# A minibinder against a bacterial glycosyltransferase

An arginine stood out at this site on the target, a bacterial glycosyltransferase. It projected from a loop just beyond a short strand, and the 63-residue starting minibinder surrounded it with acidic side chains.

Target sequence: MRRARIVIIAKAPIGGFAKTRLIPALGRDGTARLARRMLEHAAHTALHADVGPVELCVTPSPADPVWTTLGLPERLAWSAQGDGDLGMRMARAASRATDAGEEVILIGTDCPGLTAQHLRDAAAALAHHDAAIVPTVDGGYALLALRRFHTSLFEHMPWSTDGVAFETLCRIGRLGWHASTARPLHDIDEPADLAWLPADWQDAMGLSRSSTLHTPPANERKRR

Starting binder: MKFKEIKAGSDYTLEDVLKKYGIDPDKYLIVPLSDTTDKVDVYGAYVRDENGKGPLYVIEIKK

Structure prediction before any mutation:
């Protein structure tokens, strides 16, 4: 059975550097603590999935002392993101894995709802699909798994829009590839997103978990 | 928030749901989702618009 390398694209969880749109809700220190917890959670989740090697692909470089201040698990490979936009950084990490003969699962740290089972399902999907994607409700994705690499999935992507998942799926289709698409997850980037954190995280942070913070699904039925 | 979940009973087709919610198939990419089961068809509706605007839909239809 082929193993898939999980590559976590991560930014150091420093106050004023990571997740700055959360500062109005959490303060600078609260935001840094949440960003740290999300990074540590992503690393532990990836290792728990047990689908292959786990690589933390980071900025600043792995040599930066900031990384020694975190409670990260020991069994991680490390790489530097390098220069360029998000697409160039992701493409570099993905092609490095596929050039080494591995399948690759790219994830970020913004989605605490991403589970070990999502990672296992993505790895399993590559037996019958060229790609697997877990979209986010804002139009991006939490996970992109690839059996093989093609630069068109990363070049000139509109990363700042809510069309990223759509464009990625279209490009997969233009390659003649097949994708497995999961139900969207919530990423945590703005104060309204905090309601989608795990309940124990919200409790530990002193956040209200009133049911009115969630939007219930719409239900439709016909009478016959 | 920029997504909506729609749950429909077995008397509805996907076409019925798309018409009711104004989800134009010329403007949305409609894909089956991997959480489809023998009891529920599940679809994602993703915006085709170059500006990337509009809600994402998750549509569940009972079989």
């Amino acid at each position: 059975m082929r193993r898939a390398r999980i590559v976590i694209i991560a930014k150091a969880p420093i106050g004023g550097f990571a997740k700055t749109r959360l500062i109005p809700a959490l303060g600078r220190d609260g935001t840094a603590r949440l960003a740290r917890r999300m990074l540590e959670h992503a690393a532990h989740t990836a290792l728990h999935a047990d689908v292959g090697p786990v690589e933390l692909c980071v900025t600043p470089s792995p040599a930066d002392p900031v990384w020694t201040t975190l409670g990260l698990p020991e069994r991680l490979a490390w790489s530097a993101q390098g220069d360029g936009d998000l697409g160039m950084r992701m493409a570099r990490a993905a092609s490095r894995a596929t050039d080494a003969g591995e399948e690759v699962i790219l994830i970020g740290t913004d989605c605490p709802g991403l589970t070990a089972q999502h990672l296992r399902d993505a790895a399993a999907a590559l037996a019958h699909h060229d790609a697997a994607i877990v979209p986010t409700v804002d139009g991006g994705y939490a996970l992109l798994a690839l059996r093989r690499f093609h630069t068109s999935l990363f070049e000139h992507m509109p990363w700042s829009t809510d069309g990223v998942a759509f464009e990625t799926l279209c490009r997969i289709g233009r390659l003649g590839w097949h994708a497995s698409t999961a139900r969207p997850l919530h990423d945590i980037d703005e104060p309204a997103d905090l309601a989608w954190l795990p309940a124990d995280w919200q409790d530990a942070m002193g956040l209200s978990r009133s049911s009115t913070l969630h939007t219930p699904p719409a239900n439709e039925r016909k009478r016959r | 928030m920029k997504f909506k979940e729609i749950k429909a009973g077995s008397d509805y087709t996907l076409e019925d749901v798309l018409k009711k919610y104004g989800i134009d198939p010329d403007k949305y990419l409609i894909v089956p989702l991997s959480d489809t089961t023998d009891k529920v068809d599940v679809y994602g509706a993703y915006v085709r618009d170059e500006n990337g605007k509009g809600p994402l839909y998750v549509i569940e239809i009972k079989k």

Nothing here was measured: the structures were predicted, and every effect on binding was a computational judgment of the modelled interface.

That arginine, the target's Arg183, formed salt bridges with binder Glu5, Asp35 and Glu60. Binder Ser34 paired its backbone with target Thr181, while binder Leu29 and Tyr46 covered Phe166 and Leu169 on a target helix. Each step made one substitution in the reference, the best design up to that point.

## The fourth strand and the helix

Gly54Ser, in the binder's fourth strand, was expected to enhance affinity. Neither glycine nor serine touched the target consistently, so direct contacts did not explain the gain. The pose shifted, even bringing binder Asp49 near the like charge of target Asp162. Serine may have steadied a strand that glycine left flexible, and it entered the reference.

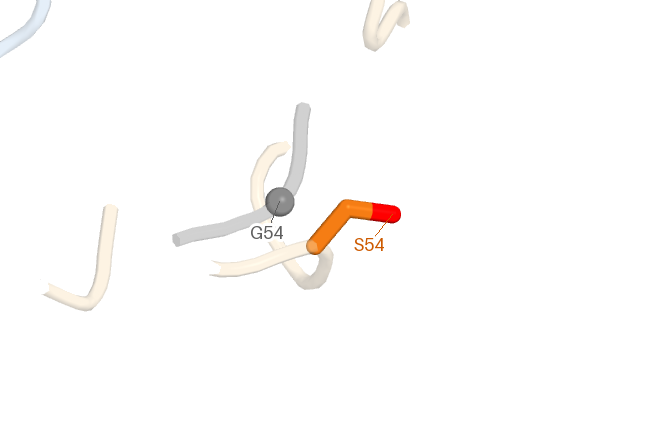
Gly54Ser, with the old side chain gray and the new one orange; target residues, blue in the other close-ups, are too distant to be drawn. In every panel, a dashed line is a polar contact in that particular model; only those that persist from model to model count as bonds in the text.

Asp16Glu, in the binder's helix, gave a better predicted binder and was also kept. Aspartate had no lasting partner, whereas glutamate, one methylene longer, formed a salt bridge with target Lys222. Binder Glu5 and Lys7 also settled against target Pro217, and Glu5 paired its backbone with target Ala218. The added reach plausibly helped secure the target's C-terminal tail.

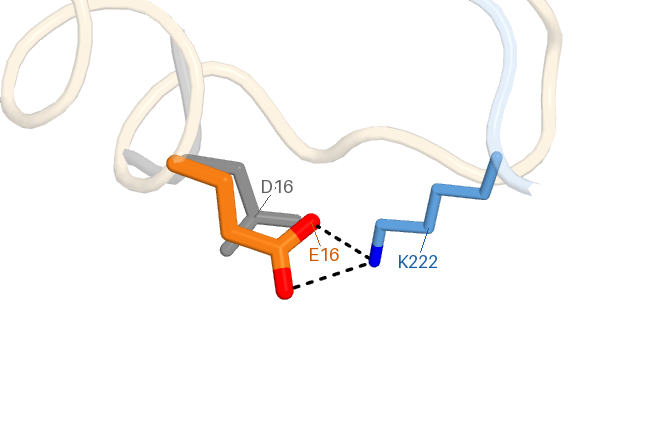
Asp16Glu with target Lys222, the old binder laid onto the new pose.

## Along the target's tail and the binder's sheet

Tyr12Phe, in the loop before the binder's helix, left predicted affinity about the same and was not adopted. Removing the hydroxyl cost a hydrogen bond to target Glu220, but the ring still lay along target Glu220, Arg221 and Lys222. Elsewhere, binder Met1 lost touch with target Asp138. The ring's packing seemed sufficient without the hydroxyl.

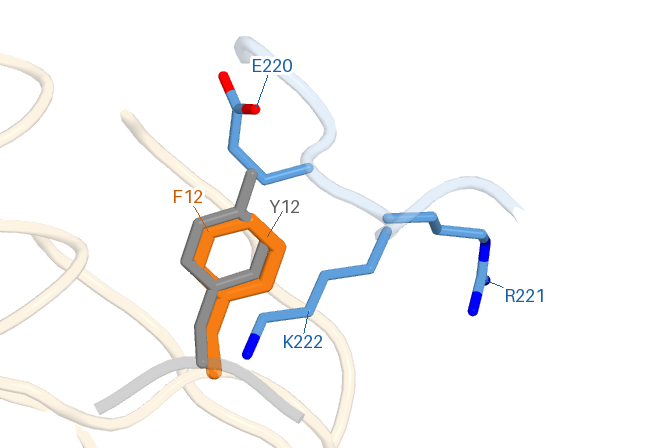
Tyr12Phe beside target Glu220, Arg221 and Lys222.

In the second strand, Val31Ile made no appreciable difference to predicted binding. Isoleucine preserved valine's contact with target Thr181 and also reached target Leu169. There was apparently room for the extra carbon but little reward for it, so valine stayed.

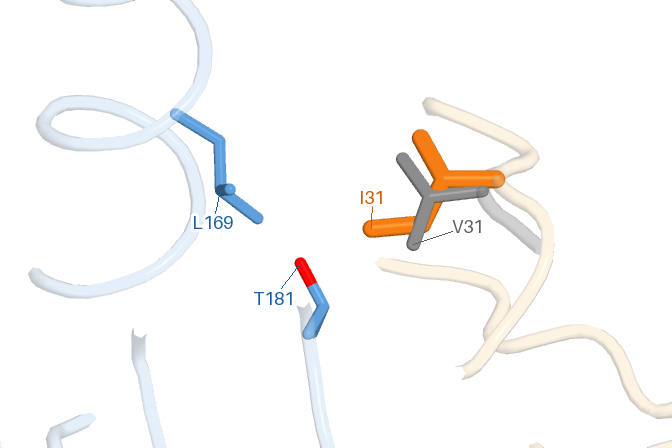
Val31Ile with target Leu169 and Thr181.

Phe3Ile, in the first strand, was expected to reduce affinity and was set aside. Both side chains rested on target Val137 and Pro184, although binder Asp11 lost its hydrogen bond to the backbone of target Lys222. The unchanged local partners offered little explanation; perhaps a flat ring fitted this surface better than a branched chain.

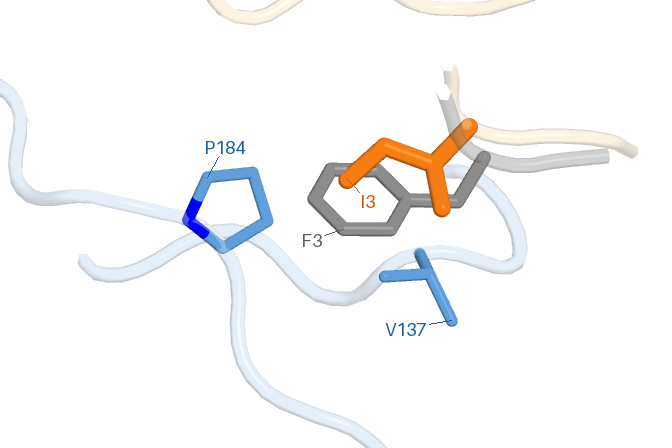
Phe3Ile with target Val137 and Pro184.

Back in the binder's helix, Lys20Asn produced a poorer predicted binder. Lysine had lain against target Glu220 and formed a salt bridge with it, while the shorter, neutral asparagine found no stable partner. The contacts of binder Glu5 and Lys7 with target Pro217 also vanished, as did the Glu5 backbone bond to target Ala218. Lysine, which was retained, probably helped hold the tail in place.

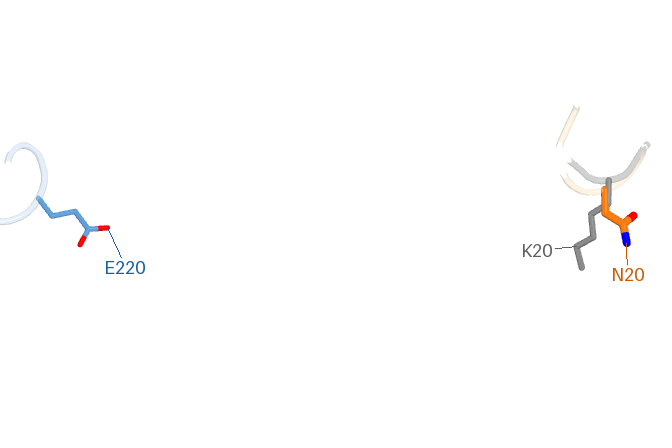
Lys20Asn with target Glu220.

## The fourth strand and the target loops facing it

Pro55Ser, in the fourth strand, was expected to enhance affinity greatly. Neither residue made a persistent target contact, but neighboring binder Ser54 gained a hydrogen bond to target Asp162. The gain came despite binder Tyr12 losing its hydrogen bond to target Glu220 and binder Tyr46 leaving target Pro135. Proline restricts the backbone and lacks an amide hydrogen, so replacing it may have allowed a more regular strand. The reference now carried Asp16Glu/Gly54Ser/Pro55Ser.

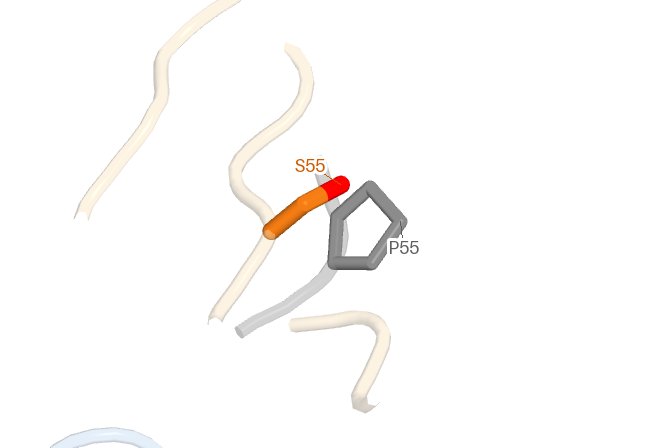
Pro55Ser, with no target residue near enough to be drawn.

One position along, Leu56Arg made a far poorer predicted binder. Leucine had rested against target Pro184. Arginine instead formed a salt bridge with target Asp162, hydrogen-bonded to the target backbone at Val137 and Asp162, and touched Gly139. Binder Lys2 gained contacts too, but binder Met1 lost its place against target Asp138, Gly139 and Asp162. The new polar interactions apparently could not repay the lost packing.

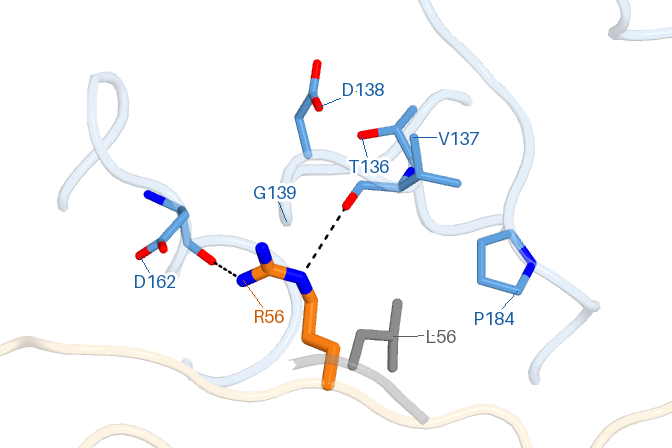
Leu56Arg among target Val137, Gly139, Asp162, Pro184 and their neighbors.

With Leu56Val, affinity was expected to fall. Valine lost the contact with target Pro184 and found no replacement. Binder Ser54 engaged target Asp162 more closely, while binder Tyr46 left target Ala165. Both substitutions at position 56 suggested a need for a nonpolar chain long enough to reach the proline, and leucine remained.

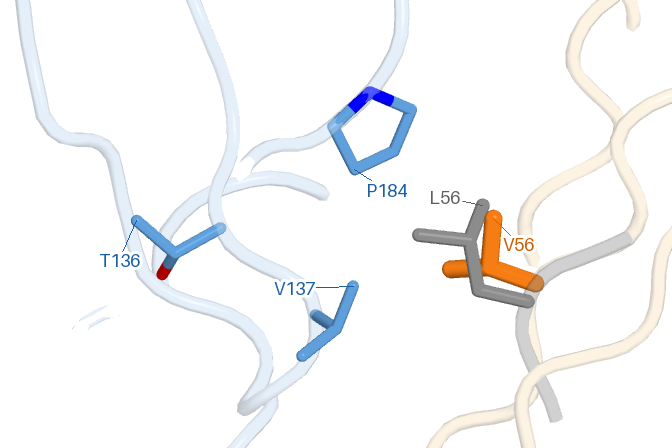
Leu56Val with target Thr136, Val137 and Pro184.

Val58Arg, farther along the strand, was expected to reduce affinity sharply and was discarded. Valine had also touched target Pro184, but the variant could not be placed reliably on the target, so its contacts were unknown. A long, positive side chain next to target Arg183 could plausibly cause both crowding and repulsion.

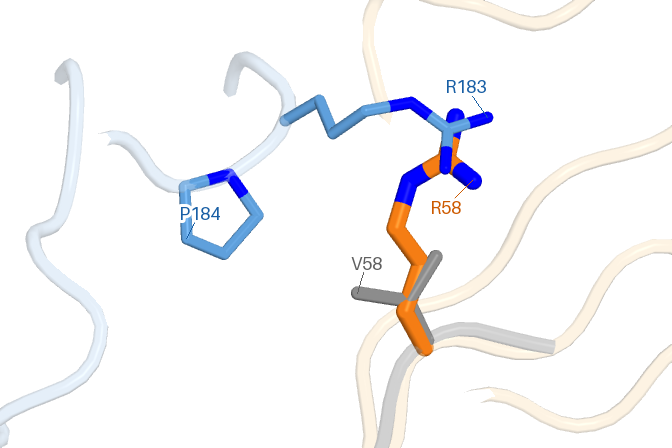
Val58Arg, laid onto the earlier design's pose, with target Arg183 and Pro184.

## Around target Thr181 and Arg183

Ser34Ile, in the loop after the second strand, yielded a much poorer predicted binder. The backbone pairing with target Thr181 survived, but serine's side-chain hydrogen bond to that backbone was gone, and isoleucine pressed against target Asp121 and Thr181. Contacts shifted elsewhere: binder Pro32 gained a backbone bond to Thr181, while binder Val58 came away from target Pro184. Serine stayed, its small size and hydroxyl both likely assets.

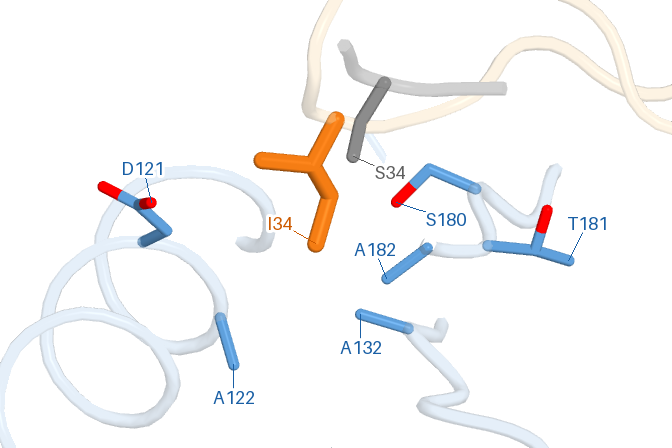
Ser34Ile with target Asp121, Ser180, Thr181 and nearby alanines.

Val58Glu lowered the expected affinity and was not carried forward. Glutamate exchanged valine's packing on target Pro184 for contact and a salt bridge with target Arg183, but binder Glu5 lost its own bridge to that arginine. The new acid seemed merely to compete for a partner already well served. Since neither charge did as well as valine, a compact nonpolar residue probably suited this position.

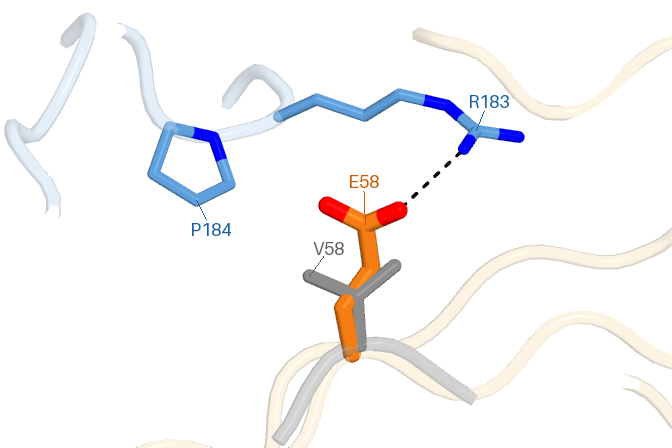
Val58Glu with target Arg183 and Pro184.

## The hydrophobic patches and the strand edge

In the second strand, Leu29Ile resulted in a poorer predicted binder. Leucine had covered target Phe166 and Leu169; its isomer kept Phe166 but touched target Cys170 in place of Leu169, and binder Tyr46 lost target Ala165. Branching nearer the backbone may have spoiled the fit against this helix, and the reference kept leucine.

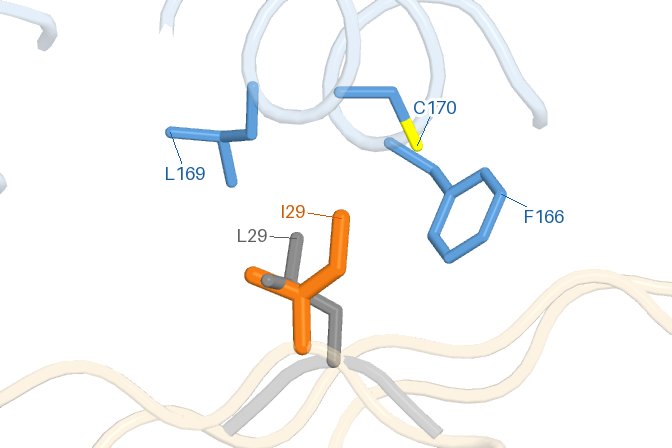
Leu29Ile with target Phe166, Leu169 and Cys170.

A large drop in predicted affinity followed Ser34Leu. Like isoleucine at this loop position, leucine kept the backbone pairing with target Thr181, lacked the hydroxyl bond and met target Asp121. Among more distant rearrangements, binder Phe3 lost target Val137. With differently branched residues faring alike, bulk or the missing hydroxyl was the likelier cause, though these steps could not separate the two. Serine again stayed.

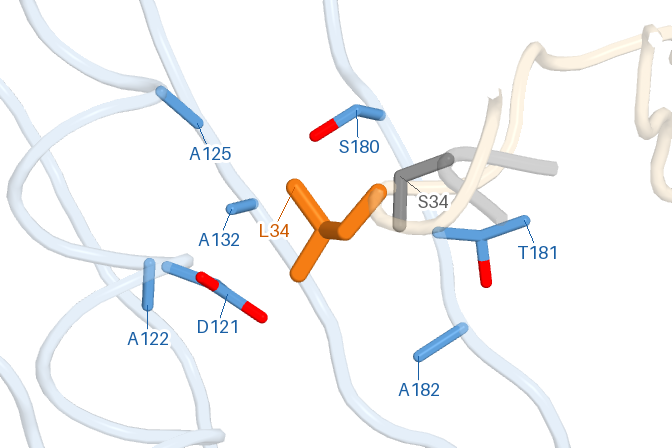
Ser34Leu with target Asp121, Ser180, Thr181 and surrounding alanines.

Phe3Trp, in the first strand, was expected to reduce affinity substantially and was rejected. Tryptophan touched target Val137, as phenylalanine had. Elsewhere, binder Arg48 and Ser54 gained contacts with target Gly163 and Asp162 respectively, and binder Tyr46 lost target Ala165. These changes did not readily explain so large a loss, though the bigger ring may have altered how the sheet sat.

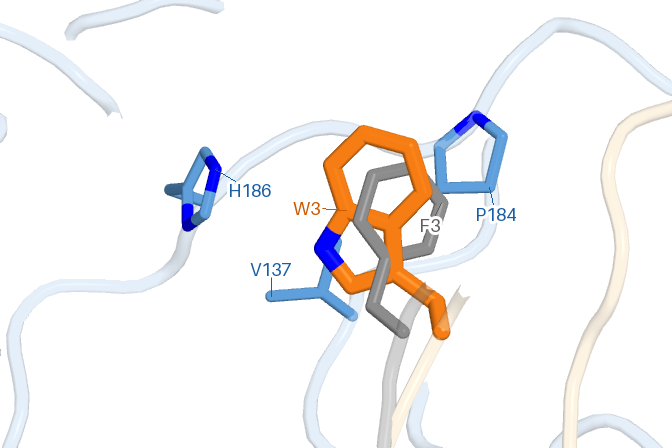
Phe3Trp with target Val137, Pro184 and His186.

## The interface as a whole

The best design was Asp16Glu/Gly54Ser/Pro55Ser, a far better predicted binder than the start, with a confidently modelled interface.

Final binder: MKFKEIKAGSDYTLEEVLKKYGIDPDKYLIVPLSDTTDKVDVYGAYVRDENGKSSLYVIEIKK

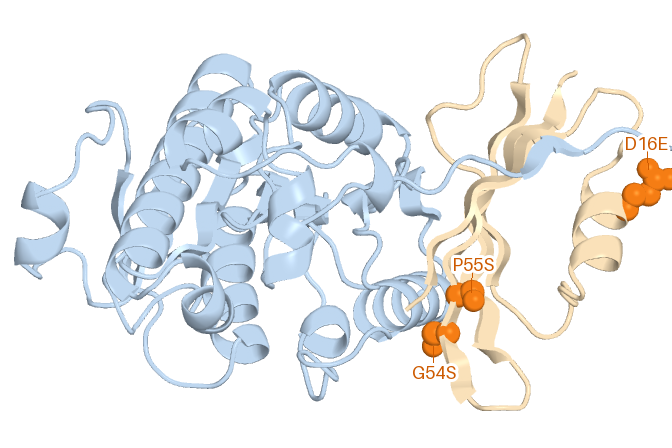
The final complex, with the target pale blue, the binder pale orange and the side chains that differ from the start as orange spheres.

The predictions favored closely fitted nonpolar side chains on the binder's sheet: Phe3 on target Val137, Leu29 on target Phe166 and Leu169, and Leu56 and Val58 on target Pro184. They also favored a small hydrogen-bond donor, binder Ser34, beside target Thr181, and long charged residues, binder Glu16 and Lys20, opposite Lys222 and Glu220 in the target's tail. Serines at binder positions 54 and 55 were preferred to glycine and proline, possibly for the sake of the strand's shape. The acids around target Arg183 and binder Tyr46 on the target helix remained part of the interface, though they were never varied.

Binder position 12 accepted tyrosine or phenylalanine, and position 31 valine or isoleucine. The changes to avoid, by these predictions, were bulky hydrophobic residues at 34, charges in place of the packing at 56 and 58, shorter side chains at 20 and 56, and even conservative changes of shape at 3 and 29.